The target, an FeS cluster biogenesis domain-containing protein from Flammeovirga: MLDLKENILDKLAGLYSGKLFKVVDDFKYEVDAQTSITVDEMNNLRLEIIMDGCESGETMPLATKEVGSDMFEVCYNDREESLEGKVDLLNRMLSFKVESPRSGETQFVGCI

The starting binder, an antibody Fv: VH: QITLKESGPTLVKPTQTLTLTCTVSGFSVKYYDIHWIRQPPGKALEWLGVIPIFGPITYNAAFMSRLTITKDNSKNQVVLTMNNMDPVDTATYYCARLPVLQGRFDYWGQGTLVTVSS VL: DIQMTQSPSSLSASVGDRVTITCKASQDVDKYLAWYQQKPGKAPKLLIYDATSRATGVPDRFSGSGYGTDFTFTISSLQPEDIATYFCQQYYSSPITFGQGTKLEIK

Predicted structure:
């Protein structure tokens, strides 16, 4: 059980390259970005968005749930932000939405 | 080292158009919201507007009829244009950056004093 | 527009004193409030963000508290180099607005 969980975490972890984007008044605004998913020393997944080497130093802890063959939901919530997304292990893809009161909804789509 | 520097004329006659350039180093304007803020002598700071990463340029309604903000990613510059200058527009003009997904100004330029007089 | 009102507008204190400045917002700004130090002829320097968090490199003597509409900035033990104008800023909604400032002097 622990070995299987650690194997799953290693499969979810990685550096996903893609686009970070927002739709404002029906126009799509996007930049190239990477999303790093790492496993911390407590065996929790952590997510960080990286743009052109501009690391924020801020990470989001992720909860995960298997929802299908090679498909995982990932999420994070606190009072200020929420993240909802999916990892497709077969296609090696990550997608998510981040919503905050200050900046509204921002989306990411990327792959390994 | 992260820096922002405002450049342009320091003296402008009434009715003329002010053009200020914010040149940045140590980061790319492509990945940060750049704001313009001014401070009239002895008075509070006034926010003028922002050219954001995501979304349209937004101006303070009190000034929006006179303002244009543009940017040039290749030159790493953001330009403020303010039409129809008046002596009450005499102020120190700053550019400042805002990281994406955050709301605080972490770096400001040194500012440039623009005097509007005959 | 959200009006930011600081109190007092000026303040004189001795080295080692505890200094307290307040900022009141005309509407709820949640935690989205920053405090800046501005020395004459210089750009503002960020001290506190999100009402309570110290910016990198800011000494422990600077602190912030509050939520919603009532905010407090404190210098626990005033130092000679702390002579400056201090102001608050809300970033809850556009347009971003600033307090009028509190000028701090050493007796």
């Amino acid at each position: 059980m622990l070995d299987l969980k650690e194997n799953i975490l290693d499969k979810l972890a990685g550096l996903y390259s893609g686009k970070l984007f927002k739709v404002v008044d029906d126009f799509k605004y996007e930049v190239d970005a990477q999303t790093s998913i790492t496993v911390d020393e407590m065996n929790n997944l952590r997510l960080e968005i990286i743009m052109d080497g501009c690391e924020s130093g801020e990470t989001m802890p992720l909860a995960t749930k298997e929802v299908g063959s090679d498909m995982f939901e990932v999420c994070y919530n606190d009072r200020e932000e929420s993240l909802e997304g999916k990892v497709d292990l077969l296609n090696r893809m990550l997608s998510f939405k981040v919503e905050s009161p200050r900046s509204g909804e921002t989306q990411f789509v990327g792959c390994i | 080292q992260i820096t922002l520097k405002e450049s342009g004329p320091t003296l402008v006659k009434p009715t003329q158009t002010l053009t200020l350039t914010c040149t940045v180093s140590g980061f790319s304007v492509k990945y940060y919201d750049i704001h313009w803020i001014r401070q009239p002598p002895g008075k509070a700071l006034e926010w003028l507007g922002v050219i954001p990463i995501f979304g349209p340029i937004t101006y303070n309604a009190a000034f929006m009829s006179r303002l244009t903000i543009t940017k040039d990613n290749s030159k790493n510059q953001v330009v403020l244009t303010m039409n129809n200058m008046d002596p009450v527009d005499t102020a120190t003009y700053y550019c400042a950056r805002l990281p994406v997904l955050q709301g605080r100004f972490d770096y400001w330029g040194q500012g440039t004093l623009v005097t509007v007089s005959s | 527009d959200i009006q930011m009102t600081q109190s007092p507008s000026s303040l004189s204190a001795s080295v080692g004193d505890r200094v307290t400045i307040t900022c009141k917002a005309s509407q709820d700004v949640d935690k989205y409030l920053a405090w800046y130090q501005q020395k004459p002829g210089k750009a503002p320097k960020l001290l506190i963000y999100d009402a309570t968090s110290r910016a990198t490199g800011v000494p422990d003597r600077f602190s912030g508290s509050g939520y919603g509409t009532d905010f407090t900035f404190t210098i626990s033990s005033l130092q000679p180099e702390d002579i400056a104008t201090y102001f608050c800023q809300q970033y809850y909604s556009s347009p971003i607005t600033f307090g009028q400032g509190t000028k701090l002097e050493i007796k």

The site combines strand residues such as L20, Y29 and V31 with loops carrying M51, R102 and the acidic E58, D78, E80 and E81. Target residues have no prefix, while binder residues take H: or L: for the heavy or light chain, each numbered sequentially. All structures and outcomes here come from computation rather than measurement.

Trial 1 makes H:F54Y in CDR-H2, where the phenylalanine rests against L20, K22, Y29, E30 and V31. After this mutation, the binder is predicted to hold the target more loosely than the starting design, which remains the current lead. No reliable pose emerges, but the added hydroxyl may be hard to accommodate on this largely nonpolar patch.

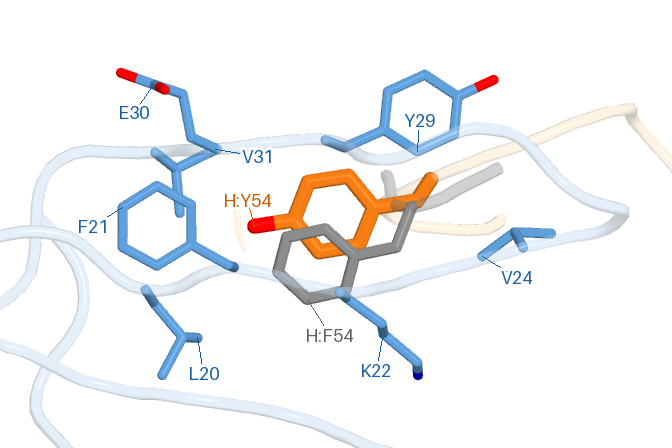
H:F54Y near L20, Y29 and V31, with the old side chain gray, the new one orange and target residues blue. These views use one predicted model apiece and draw its polar contacts as dashes; the text goes by what most predictions agree on, which may be fewer bonds.

Trial 2 makes H:V100S/H:F105D in CDR-H3. The valine leans on M51, while the phenylalanine has no consistent target contact. With this pair, affinity is expected to decrease. The binder's placement is uncertain; a lost hydrophobic contact or a new charge at the loop's base could be responsible.

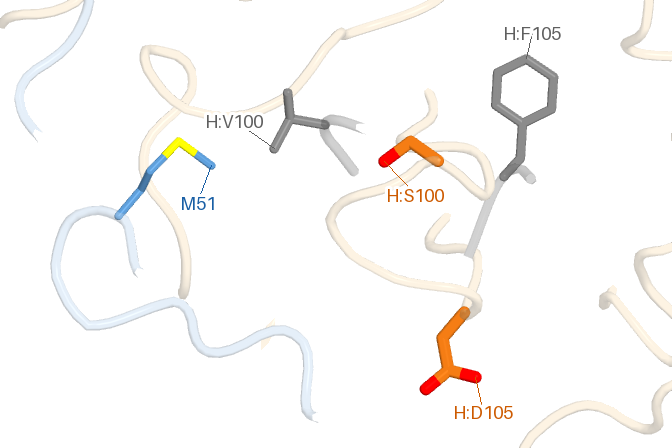
H:V100S/H:F105D overlaid on the earlier pose, beside M51.

Trial 3 takes H:V100S alone, replacing only the side chain that meets M51. This binder is a weaker predicted hit than the current lead. Although it has no dependable pose, the serine is enough to do harm, probably because a small polar group is a poor partner for methionine.

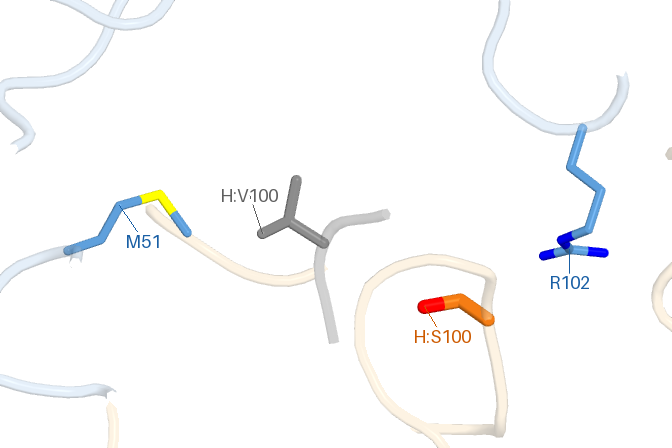
H:V100S overlaid on the earlier pose, with M51 and R102.

Trial 4, H:V100S/H:G103I, changes the same valine and a CDR-H3 glycine that grazes R102. In the model, the variant performs worse than the current lead. Isoleucine does not make up for the serine, and the pose is too uncertain to show what it does.

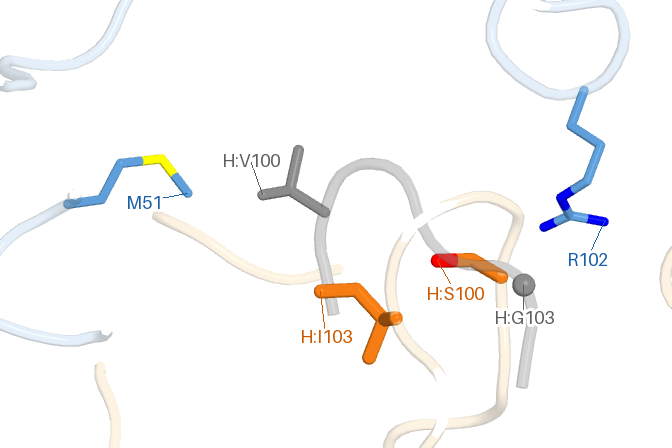
H:V100S/H:G103I overlaid on the earlier pose, with M51 and R102.

Trial 5, H:V100S/H:Q102F, again replaces the valine on M51, along with a CDR-H3 glutamine that brushes S56 and R102. The binder is predicted to hold on about as tightly as the current lead, which stays in place. The pose shifts, leaving H:S100 just reaching R102 while H:F102 settles against L20, I49 and M51. Comparison with trial 3 suggests that the ring supplies hydrophobic contact the serine gives up.

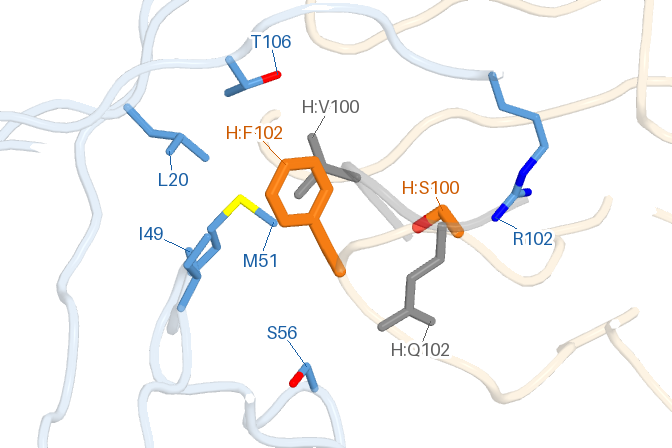
H:V100S/H:Q102F near L20, I49 and M51, with the old binder overlaid on the new pose.

Trial 6 makes H:F54L, replacing the ring that lies across L20, K22, Y29, E30 and V31. Affinity is expected to increase greatly, and this variant becomes the current lead. Leucine keeps those contacts except K22, while H:P56 now meets Y29 and L:Y67 meets R79. A smaller, more flexible hydrophobic side chain probably lets the whole binder seat better.

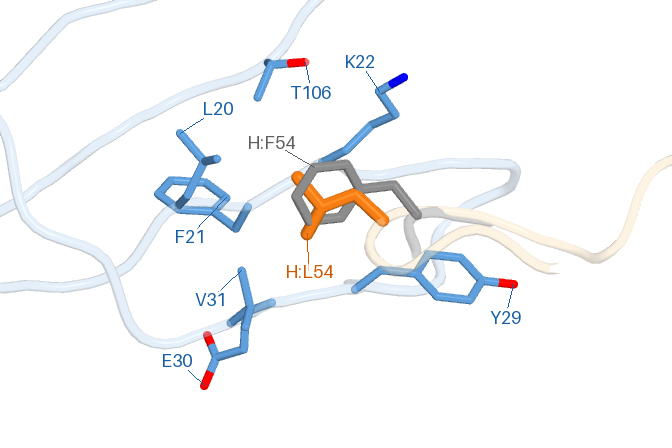
H:F54L among L20, K22, Y29, E30 and V31.

Trial 7, H:L54F/H:F105E, restores the ring where leucine touches L20, Y29, E30 and V31, and puts an acid at a position without steady target contact. The result is a much weaker predicted hit than the current lead, with no trustworthy pose. Undoing trial 6 could explain this, so the glutamate's share is unknown.

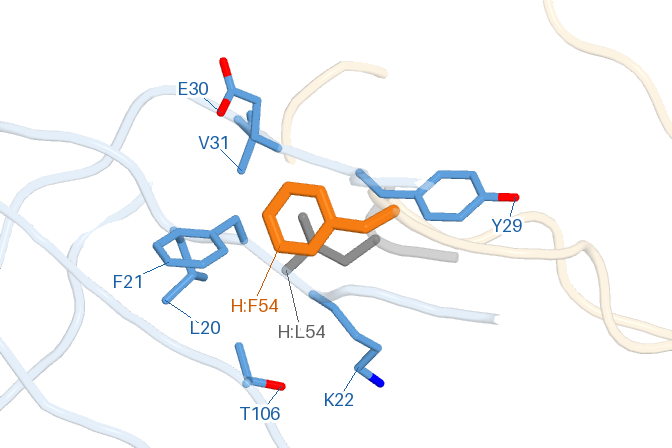
H:L54F overlaid on the earlier pose, near L20, Y29 and V31.

Trial 8, H:Y32H/L:Y32D, changes the first CDR of each chain. H:Y32 skims M51 and C54, while L:Y32 hydrogen-bonds to E81 and lies against R102. The variant is computed to perform worse than the current lead. H:H32 grazes D52, and L:D32 forms a salt bridge with R102. That bridge may not repay the loss of tyrosine's packing and hydrogen bond, though the histidine could also contribute.

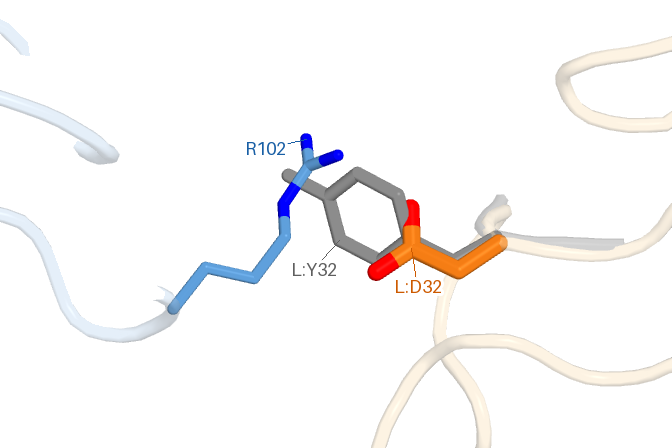
L:Y32D beside R102, with the old binder overlaid on the new pose.

Trial 9, H:F27H/H:L54K, replaces a CDR-H1 phenylalanine in faint contact with D52 and the leucine on the L20 patch. Afterward, the binder's predicted hold is far looser than the current lead's. No clear pose is available, but the cost of burying lysine's charge is a plausible cause. The histidine's effect cannot be separated out.

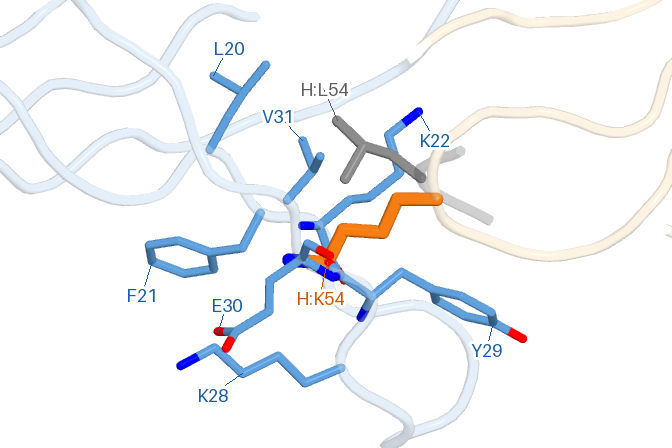
H:L54K overlaid on the earlier pose, near L20, K22 and Y29.

Trial 10 makes H:L54V, shortening the side chain that meets L20, Y29, E30 and V31. Affinity is expected to fall sharply from that of the current lead, and the binder cannot be placed reliably. Hydrophobicity alone seems insufficient: valine branches close to the backbone and may lack leucine's reach.

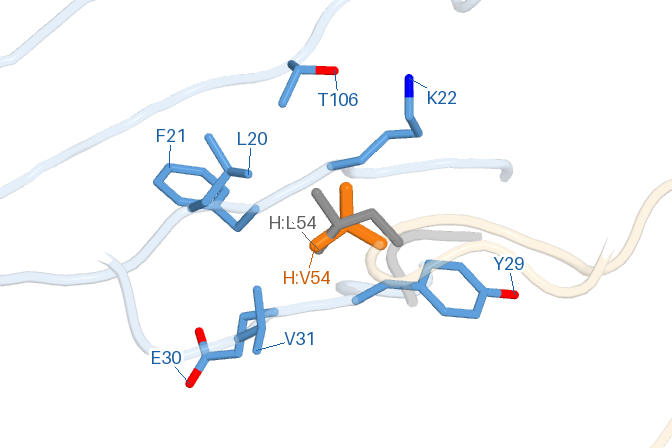
H:L54V with L20, Y29, E30 and V31.

Trial 11, H:L54F/H:Q102F, replaces the same leucine and the glutamine, which now lightly touches E58 and R102. This binder is a far weaker modelled hit than the current lead. H:F54 adds F21 and K22 to leucine's contacts, H:F102 meets M60 and E81, and L:K31 bridges to E81, but H:P56 loses Y29. Touching more residues need not mean fitting better, and the ring at H:54 may again hinder seating.

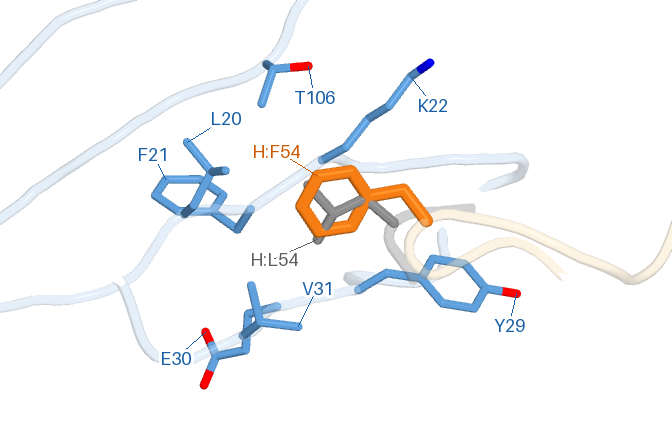
H:L54F among L20, F21, K22, Y29 and V31.

Trial 12, H:G103S/L:Y91D, changes residues in CDR-H3 and CDR-L3 that both only brush R102. The variant is predicted to perform better than the current lead and takes its place. H:S103 now presses against R102, L:D91 still touches it lightly, and L:K31 gains a salt bridge with E81. Closer packing and a nearby negative charge may both suit the arginine, but neither mutation is tested alone.

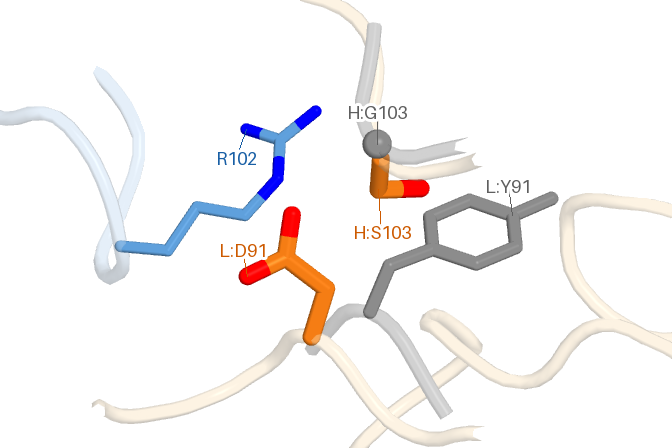
H:G103S/L:Y91D around R102.

Trial 13, H:L54T/L:Y49G, replaces the leucine on the L20 patch and a framework tyrosine that rests on E58 and hydrogen-bonds to it. The modelled binder holds on much more loosely than the current lead, with no settled pose. Either change could hurt, since threonine is shorter and more polar than leucine, and glycine removes the tyrosine side chain entirely.

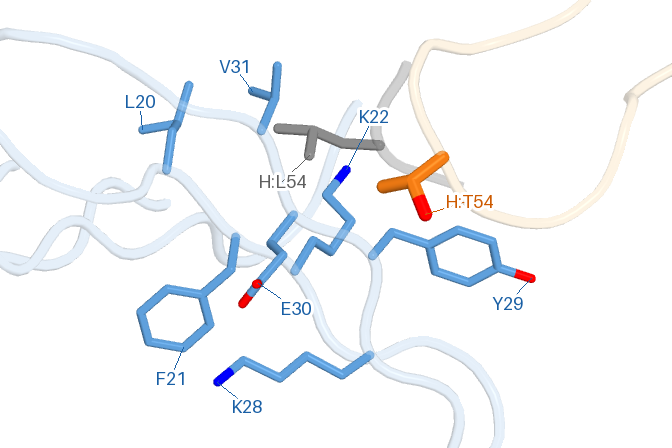
H:L54T overlaid on the earlier pose, near L20, Y29 and V31.

Trial 14 makes H:L98Q/L:D30G. The CDR-H3 leucine has no regular target contact, while the CDR-L1 aspartate sits near the similarly charged E80. Affinity is expected to increase, making this the current lead. H:Q98 grazes R102 and L:G30 grazes E80. Meanwhile E80 gains packing from L:K31 and L:Y32, and trades a hydrogen bond with L:Y92 for one with L:Y67. Relief of charge repulsion is a likely explanation, although the glutamine may help too.

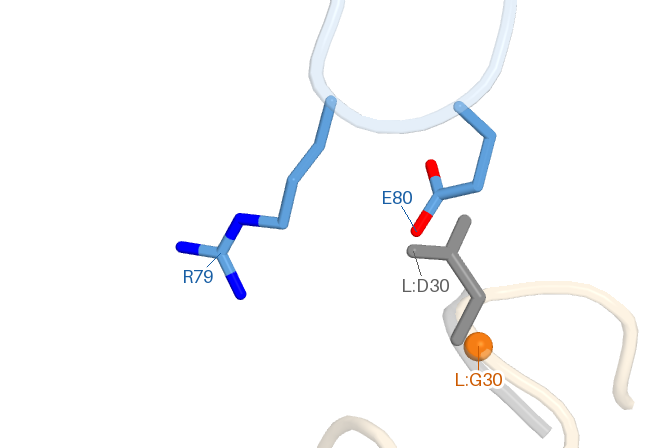
L:D30G beside R79 and E80.

Trial 15, H:Y32H/H:V100L, changes the tyrosine skimming M51 and C54 and the valine now nestled against L20 and M51. The variant's predicted performance is worse than the current lead's. H:L100 keeps valine's partners and H:H32 brushes D52, but H:L101 loses its contact with V98. The larger leucine may nudge the loop, though H:Y32H, also present in trial 8, could be the cause instead.

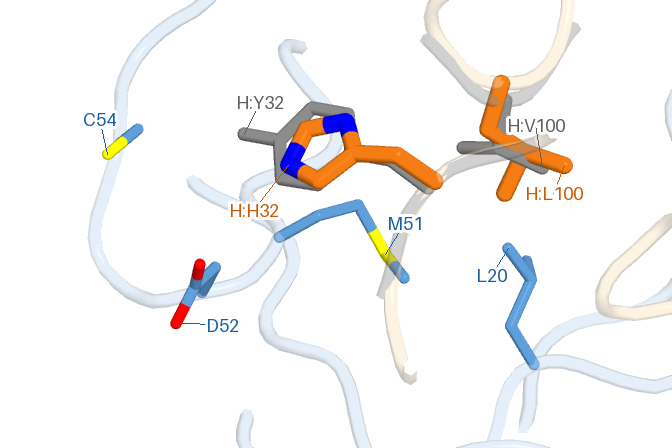
H:Y32H/H:V100L with L20, M51, D52 and C54.

Trial 16 makes H:R104K in CDR-H3, where arginine forms a salt bridge with E58. After the swap, the binder is predicted to hold on about as tightly as the current lead, so the mutation is not kept. Lysine preserves the bridge, while R102 gains a hydrogen bond from H:Q98 and packing from L:D91, without evident benefit. Either positive side chain appears to serve.

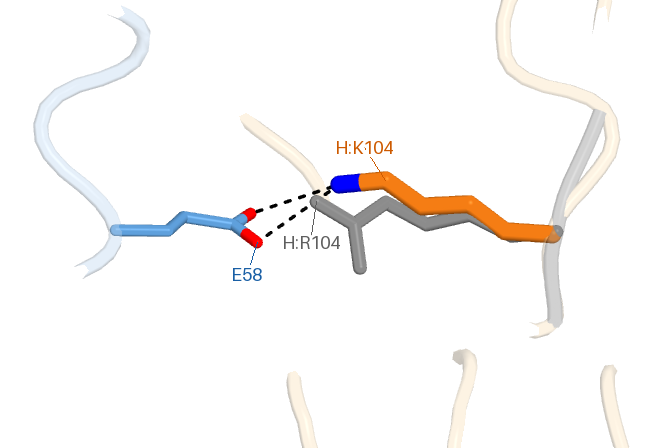
H:R104K beside E58.

Trial 17, H:K30N/H:L54D, replaces a CDR-H1 lysine that just reaches V31 and the leucine on L20, Y29, E30 and V31. Affinity is expected to drop far below that of the current lead. H:N30 has no lasting contact, and H:D54 retains only Y29. Contacts appear elsewhere with I49, S100 and E58, but H:P56 leaves Y29 and L:D91 loses its backbone hydrogen bond to R102. A short acid probably suits neither the nonpolar patch nor the neighboring E30, though the two mutations are not separated.

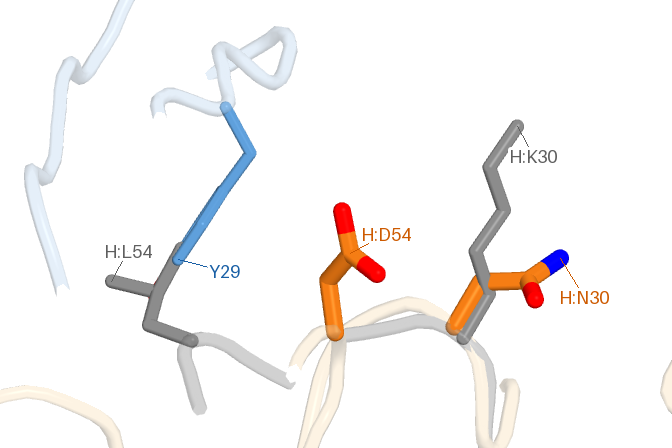
H:K30N/H:L54D with Y29, the old binder overlaid on the new pose.

The best design overall comes from trial 14. It carries H:F54L/H:L98Q/H:G103S/L:D30G/L:Y91D, has a confidently modelled interface, and is predicted to bind far better than the start.

Its sequence: VH: QITLKESGPTLVKPTQTLTLTCTVSGFSVKYYDIHWIRQPPGKALEWLGVIPILGPITYNAAFMSRLTITKDNSKNQVVLTMNNMDPVDTATYYCARQPVLQSRFDYWGQGTLVTVSS VL: DIQMTQSPSSLSASVGDRVTITCKASQDVGKYLAWYQQKPGKAPKLLIYDATSRATGVPDRFSGSGYGTDFTFTISSLQPEDIATYFCQQDYSSPITFGQGTKLEIK

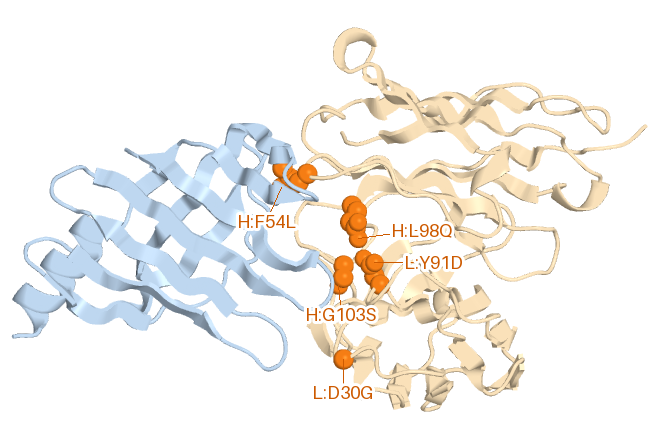
The final complex, with the target pale blue, the binder pale orange and side chains that differ from the start as orange spheres.

Against this target, the predictions favor well-fitted hydrophobic side chains on the heavy chain. The clearest preference is leucine at H:54, lying on L20, Y29, E30 and V31, with H:P56 alongside on V24 and Y29. H:V100 covers L20 and M51, H:Y31 spans V31, M51 and D52, and H:L101 meets V98 and T106.

Around the charged loops, they favor complementary partners. R102 packs against H:S103 and, in the final design, forms a salt bridge with L:D91. E58 takes arginine or lysine at H:104, plus a hydrogen bond from L:Y49. The stretch from D78 to E81 is met by L:K31 and the tyrosines L:Y32 and L:Y67.

The predictions argue against aromatic rings or valine at H:54, and against serine at H:100 without replacement packing. Less directly, the paired mutations caution against polar or charged residues at H:54, an acid at L:30 beside E80, and giving up the tyrosines at H:32, L:32 and L:49.